# Side-chain changes in a minibinder against a Photobacterium polyketide cyclase family protein

The starting design was a helical, 65-residue minibinder that laid its second helix against the target, a polyketide cyclase / dehydrase and lipid transport family protein from Photobacterium. Every structure and binding effect described here was computed, not measured.

Target sequence: MTIHTVTLEVTANVPKKVLFALLSDHAKLGRFFNAQYTLVRSGKPEENGIGAIREVIHGPFTYQEQVIDYKENEHIHYQIIHGAPVNEHGGWIKFTSINATQSQIHYHITFSPKIKGTGWLLKYQIQHFLKQALNNLIQHSEDVWQSTPTVTPYSHTTHEQDAISTKTRAK

Starting binder: MKILTYDEYYELMQKRFGFKNKDDFKEFLKILKSSLRFMGPKERKKFLSQFDNEPTLIYYLAYVQ

A model of the two together, with the target as the first chain:
């Protein structure tokens, strides 16, 4: 059994909570991953947390992912449970702060191919796709963060409070 | 270069990649075609050149979903 690994690290000029909010919003990930995401089952206690199942339509593939572990602003662990040409898939996303305004995403994927000889093709596809998606997400996160007004009418309202305002409020 | 029949090309690719049967080979072609959608023309040509009998491969990729 051949195990393939994809590892990607990206840095963004935003706090890690901004990156987490974007990557944990499963129903809207399609804008960054160029795919259709549908929440099939809500997690508990968080809708997008542990136990959540989402269906992904990407190119010729339709598959389901389940969130296995979830800690706000720290990490997400998920697995493909069926529909993709992989076995023993695992996805790990870790969020770390560099400083108050900069953070990193560490994305680690492992899998074995269902069909002998397809592992390197799937690895290439996953690497290419993930890199492009994360770069789009990073750019979006920085655009939103930089356009969030810093307003402190004598009470010192924090940037984090304004940045926590979702796209629906910040836009 | 001669375009091989599907069975001839399957045997060639089976020797290289060890497919169990033609259904697995069909899935390999599906995955391969999916990978090409993320490549520009120059990258695609370079990528395909690593396979045996590229014209036969391209011919059969045209008919994969």

On binder helix 2, Ile31 sat among target Phe61, Pro85, Thr118, Leu121 and Leu122, while binder Ser34 and Ser35 hydrogen-bonded to target Gln125. Helix 3 lay against target Trp120, Leu121 and Tyr124. Each variant was made from the best design so far and compared with it, and changes were carried forward only if it ranked higher.

## Helices 2 and 3 along the target helix

Glu43→Asp left predicted binding about unchanged. The glutamate had hydrogen-bonded to target Tyr124. Aspartate keeps the charge with less reach, but the variant could not be placed reliably, so the fate of that bond was unknown.

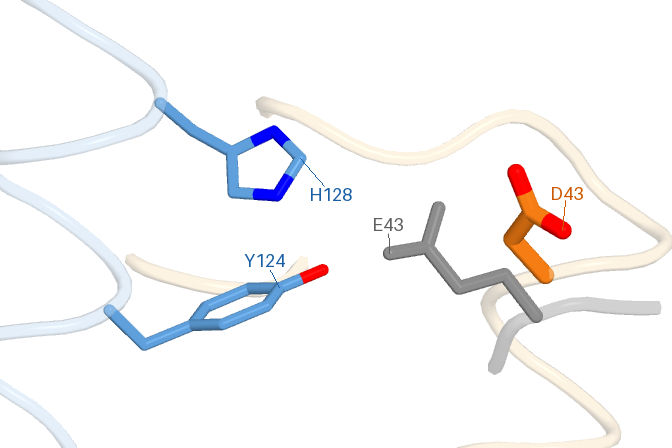
Glu43→Asp near target Tyr124 and His128, with the old side chain gray, the new one orange and target residues blue. In every panel, a dashed line is a polar contact in that particular model; some don't hold up in repeat predictions, and the text doesn't count them.

With Gly18→Asp + Leu32→Val + Arg37→Lys + Met39→Ala, predicted affinity decreased. Binder Leu32 had rested on target Leu121, and Met39 on target Tyr124, while the other two positions only grazed the target. Shortening both hydrophobic side chains may have cost packing, though the new pose was uncertain.

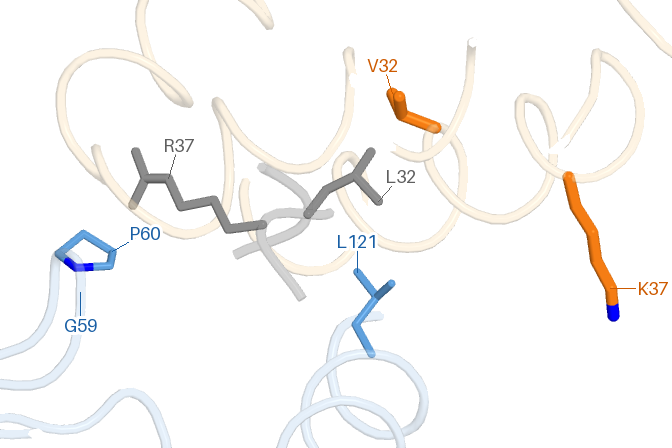
Arg37→Lys and Leu32→Val, overlaid on the earlier pose, near target Gly59, Pro60 and Leu121.

Phe19→Tyr + Asp24→Glu + Phe28→Trp + Glu43→Pro ranked lower. Binder Phe28 had fitted against target Thr118 and Leu121, where tryptophan might be crowded. Proline can strain a helix and cannot replace glutamate's hydrogen bond. Without a dependable pose, both explanations remained guesses.

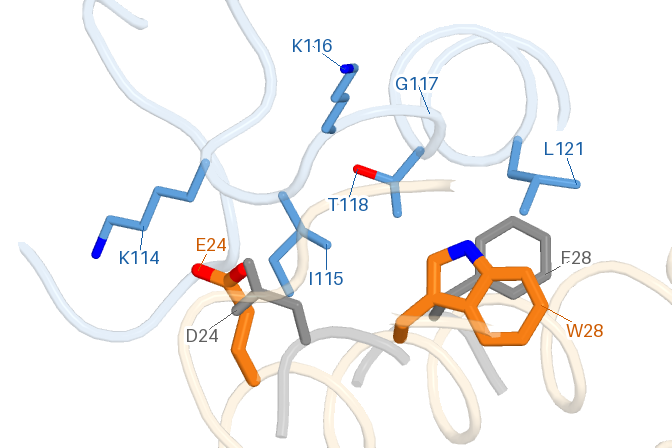
Phe28→Trp and Asp24→Glu near target Ile115, Thr118 and Leu121.

Leu32→Ser + Phe38→Ser was predicted to be damaging. The leucine had met target Leu121, and the ring target His58, Gln125 and Phe129. Small polar serines would presumably cover those surfaces poorly, although no clear binding geometry emerged.

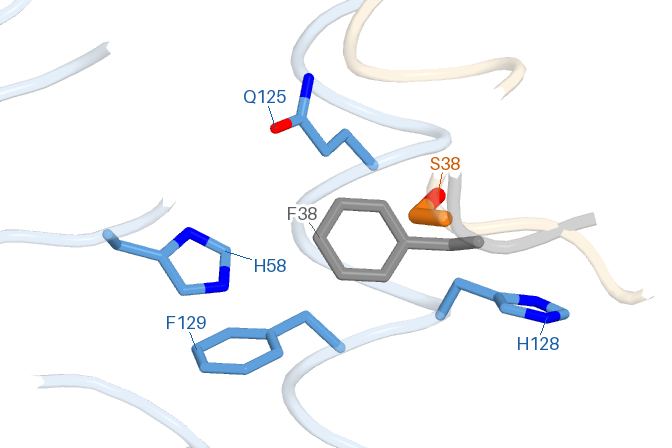
Phe38→Ser, overlaid on the earlier pose, near target His58, Gln125, His128 and Phe129.

Asp24→Trp + Glu27→Val reduced predicted binding. Both acidic residues had leaned on target Ile115. Hydrophobic replacements might seem to suit that partner, but their placement was unresolved, leaving the loss unexplained.

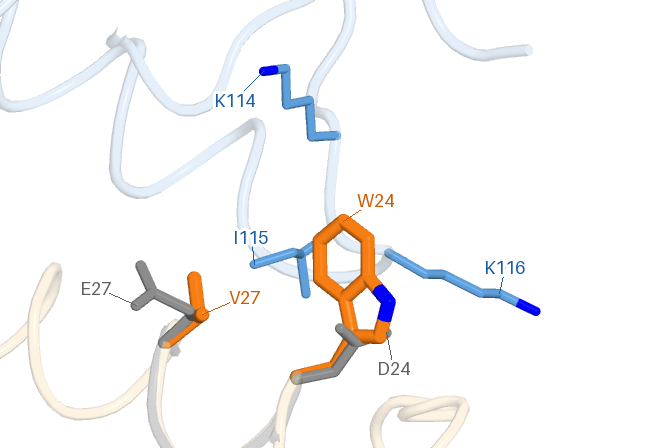
Glu27→Val and Asp24→Trp, overlaid on the earlier pose, near target Lys114, Ile115 and Lys116.

## Around target Pro60, Phe61 and Gln125

Phe17→Tyr + Glu27→Leu + Ser34→Asn + Arg37→Ser was predicted to be tolerated, with no clear gain. Binder Leu27 added target Pro85 to its contacts, and Asn34 kept the hydrogen bond to target Gln125. Contacts lost elsewhere, including binder Ile31 with target Phe61, may have offset any benefit.

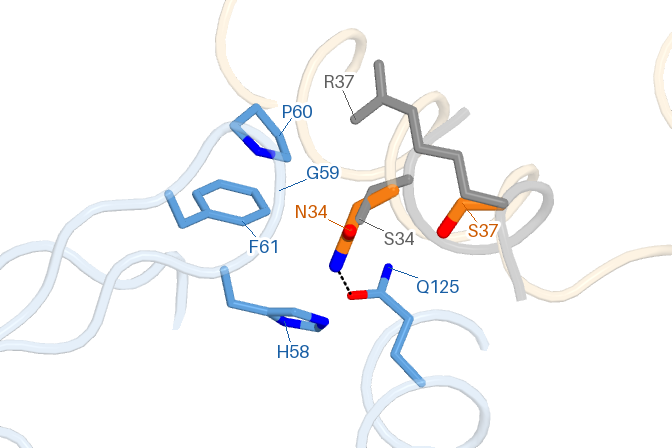
Ser34→Asn and Arg37→Ser near target Pro60, Phe61 and Gln125.

Lys30→Phe increased predicted affinity and became the best design so far. Both side chains lay against target Pro60 and Phe61. With the partners unchanged, the likely reason was that an aromatic face matched those rings better than a flexible lysine did.

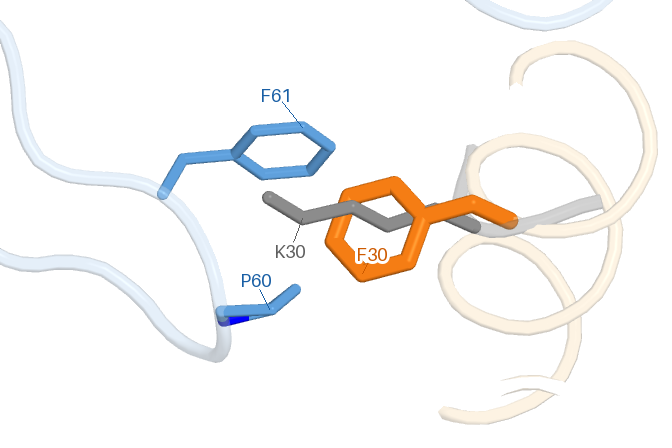
Lys30→Phe beside target Pro60 and Phe61.

Ser34→Val + Phe38→Leu ranked far higher and was carried forward. Valine traded the hydrogen bond to target Gln125 for packing against it, still touching target Pro60 and Phe61. Leucine gave up target His58 and a backbone hydrogen bond to target His128, but reached target Tyr124. Binder Ser35 also gained a hydrogen bond to the backbone of target Leu121. The pair may have seated the helix more snugly, though neither change was tested alone.

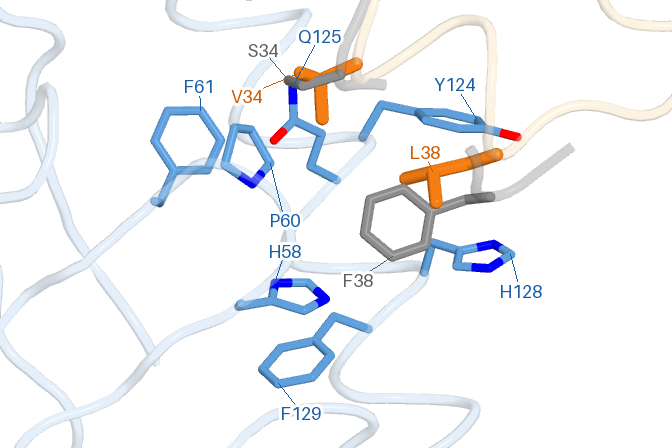
Phe38→Leu and Ser34→Val among target Pro60, Phe61, Tyr124, Gln125 and His128.

## Helices 1 and 4, behind the contact face

For Phe17→Tyr + Thr56→Asn, predicted affinity decreased sharply. Binder Phe17 had only brushed the target, and neither new residue held a contact. Binder Val34 lost target Pro60, and Glu43 its packing against target Tyr124, suggesting an indirect shift in seating.

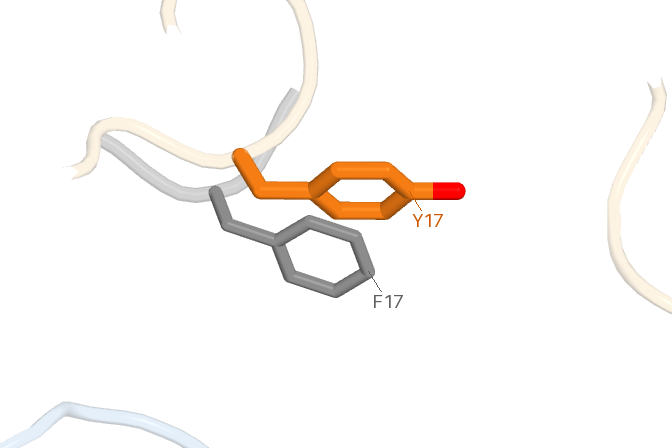
Phe17→Tyr, with the old binder overlaid on the new pose and no target residue close enough to draw.

Arg16→Lys + Leu57→Ala ranked far lower. Neither position engaged the target before or after, yet binder Glu27 and Phe28 changed partners. Trimming Leu57 may have weakened the binder's own core, but the contacts offered no direct explanation.

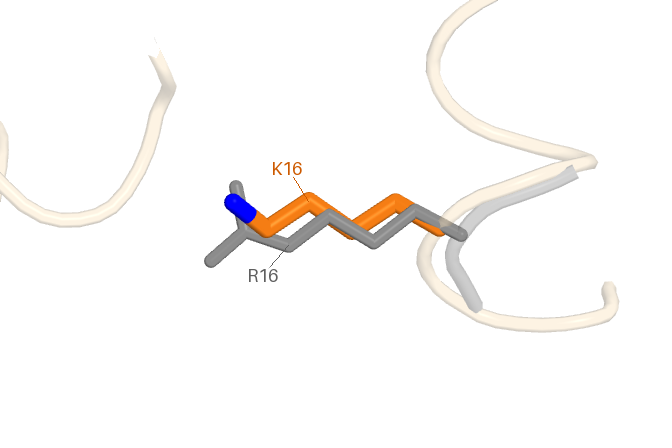
Arg16→Lys, with the old binder overlaid on the new pose and no target residue within drawing range.

## The central face of helix 2

Leu12→Lys + Val34→Phe + Arg37→Lys + Leu38→Phe greatly reduced predicted binding. Binder Phe34 reached target His58 and Gly59 but left Phe61, and binder Phe38 lacked leucine's contact with target Tyr124. Binder Phe30 came away from target Pro60 and Phe61, as though the added bulk had displaced the helix.

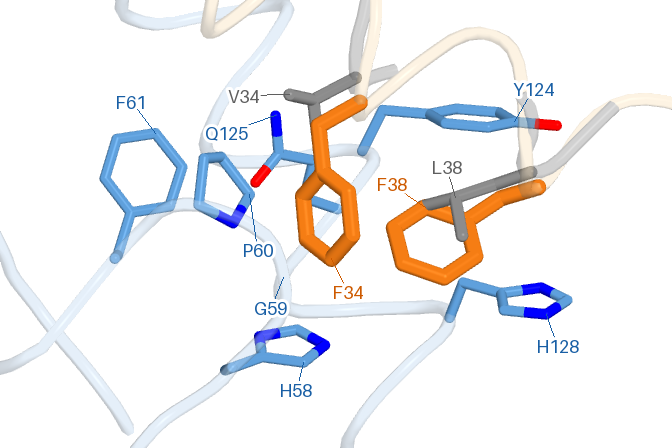
Val34→Phe and Leu38→Phe near target His58, Pro60, Phe61, Tyr124 and Gln125.

Phe30→Lys lowered predicted affinity. Lysine still touched target Pro60 and Phe61, but binder Phe28 and Leu32 lost target Leu121. This reversal supported the preference for phenylalanine over lysine in a second background.

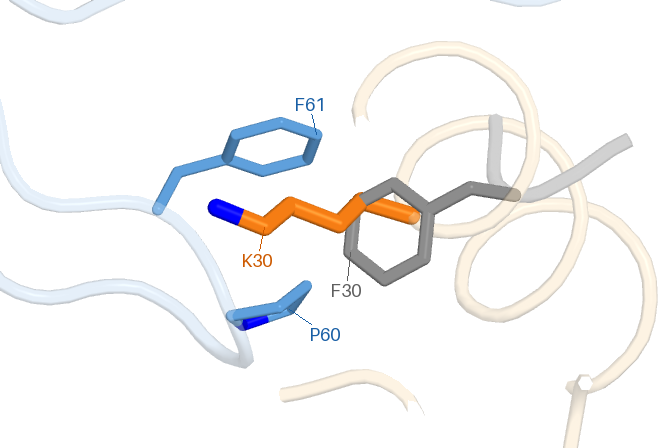
Phe30→Lys beside target Pro60 and Phe61.

## The interface core and its surroundings

Phe17→Tyr + Leu57→Ala was predicted to be very damaging. The tyrosine only skimmed target Lys116, and binder position 57 stayed off the interface, but binder Phe28 lost target Leu121 and Val34 lost target Pro60. Both variants containing Ala57 had fared badly, hinting at a structural role for the leucine without isolating it.

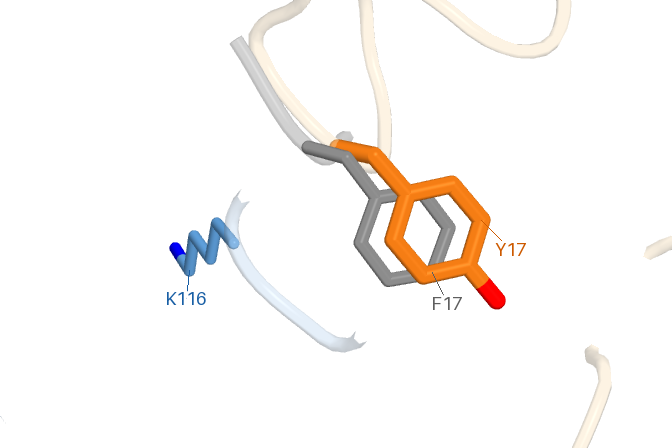
Phe17→Tyr near target Lys116, with the old binder overlaid on the new pose.

With Asp24→Met + Ile31→Leu + Ser35→His + Leu38→Trp, predicted binding fell steeply. Binder Ile31 had nestled among target Pro85, Thr118, Leu121 and Leu122, while Ser35 hydrogen-bonded to target Gln125 and the Leu121 backbone. Histidine and tryptophan may have been too large for so close an approach, but the resulting pose was too uncertain to tell.

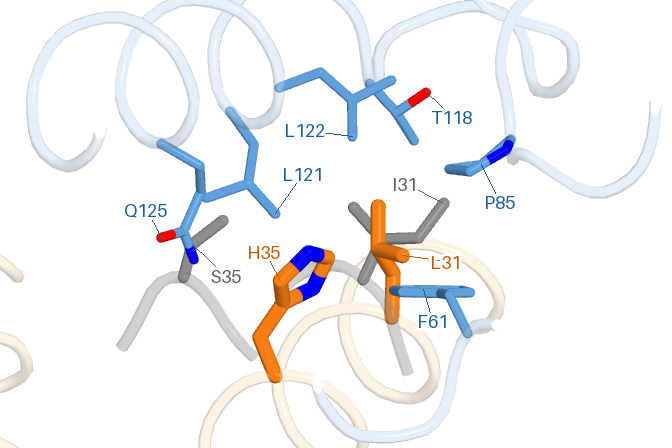
Ile31→Leu and Ser35→His among target Phe61, Pro85, Leu121, Leu122 and Gln125.

Phe19→Leu ranked far lower. This binder loop residue had lightly touched target Ile115 and Lys116, and leucine retained only the former. Binder Phe51 also lost target Trp120. Such small contact changes hardly explained the drop, so perhaps the ring supported the binder's own shape.

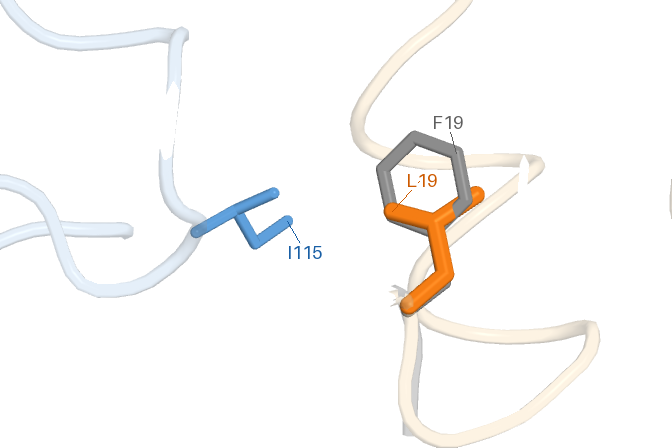
Phe19→Leu near target Ile115, with the old binder overlaid on the new pose.

Phe51→Thr caused a large decrease in predicted affinity. The ring had rested against target Trp120, a contact the small, polar threonine did not replace. Binder Asp24 and Glu27 formed salt bridges with target Lys114, but these apparently could not make up for lost packing, including that of binder Phe28 with target Leu121.

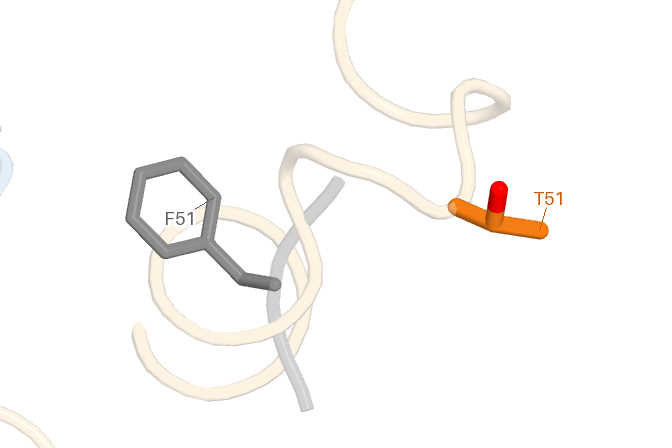
Phe51→Thr, with the old binder overlaid on the new pose and no target residue near enough to show.

## The flanks near target Ile115 and Trp120

Gln14→Lys + Glu27→Met + Phe30→Arg + Phe47→Val improved predicted binding and became the best design so far. Where glutamate had met only target Ile115, methionine spanned target Phe61, Pro85 and Ile115, a hydrophobic patch suited to its flexible, nonpolar chain. Binder Ile31 gained target Phe61, and Val34 gained target Phe129.

Meanwhile, binder Arg30 kept only target Pro60, Val47 kept only target Trp120, Phe28 lost its packing, and Lys14 stayed clear of the target. Methionine was a plausible contributor, but the four changes could not be separated.

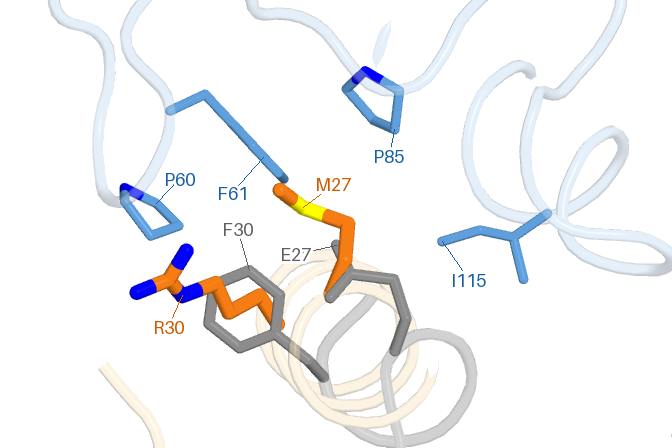
Glu27→Met and Phe30→Arg near target Pro60, Phe61, Pro85 and Ile115.

Phe17→Gln + Arg30→Tyr + Leu32→Phe + Glu43→Trp was predicted to be strongly damaging. Glutamine gained a hydrogen bond to the backbone of target Lys116, and tyrosine reached target Phe61. However, tryptophan lost the hydrogen bond to target Tyr124, and binder Val34 left target Pro60 and Phe61. The larger rings may have disturbed the central fit.

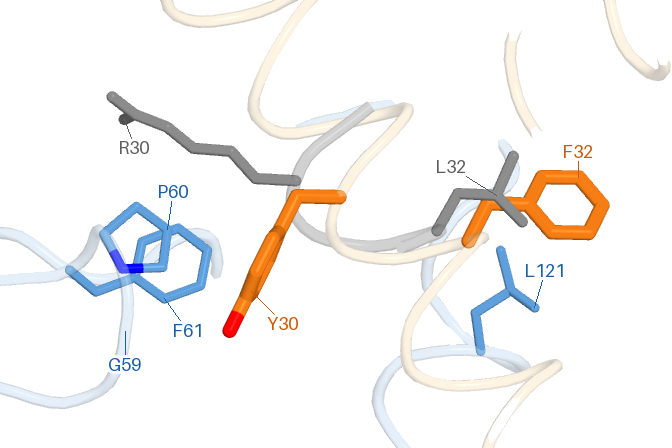
Arg30→Tyr and Leu32→Phe near target Gly59, Pro60, Phe61 and Leu121.

Phe17→Tyr alone left predicted binding essentially unchanged and was not kept. Neither ring made lasting contact with the target. This suggested that the earlier losses involving Tyr17 owed more to Thr56→Asn and Leu57→Ala, although the background had since changed.

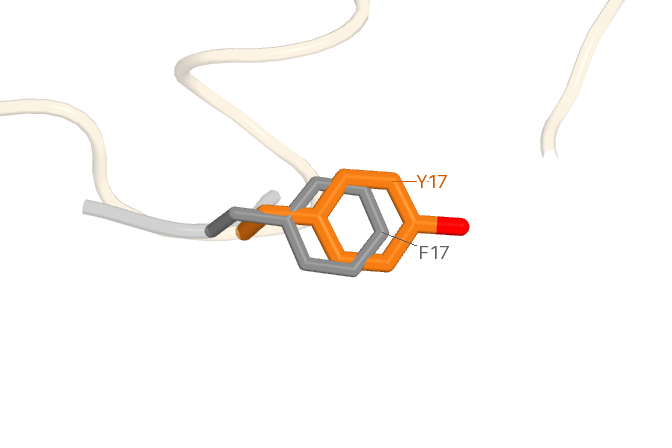
Phe17→Tyr, with no target residue close enough to draw.

## The whole interface

The best design overall carried Gln14→Lys + Glu27→Met + Lys30→Arg + Ser34→Val + Phe38→Leu + Phe47→Val. It ranked far higher than the start, and its interface was predicted with confidence.

Final binder: MKILTYDEYYELMKKRFGFKNKDDFKMFLRILKVSLRLMGPKERKKVLSQFDNEPTLIYYLAYVQ

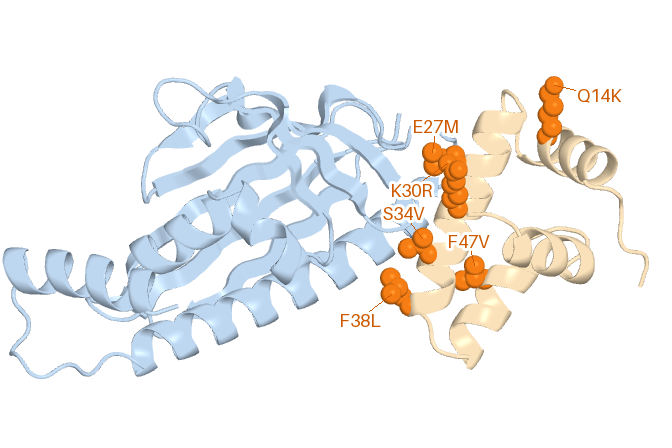
The final complex, with the target pale blue, the binder pale orange and side chains that differ from the start as orange spheres.

The predictions favored a helix presenting moderately sized hydrophobic side chains. Binder Met27 and Ile31 covered the patch around target Phe61 and Pro85, Val34 bridged target Pro60 and Phe129, and Leu38 lay along target Tyr124, Gln125 and His128. Binder Leu32, Met39 and Val47 covered target Leu121, Tyr124 and Trp120, respectively. The polar side-chain links came from a small Ser35, bonding to target Gln125 and the Leu121 backbone, and from Glu43, bonding to target Tyr124. Most of these preferences rested on combined changes.

Single changes favored phenylalanine over leucine at binder position 19, over threonine at 51 and over lysine at 30, although arginine served at 30 in the best combination. The predictions argued against crowding binder positions 34, 35 and 38 with rings, shrinking Leu32 along with its hydrophobic neighbors, or assuming that residues off the interface, such as Thr56 and Leu57, were free to change.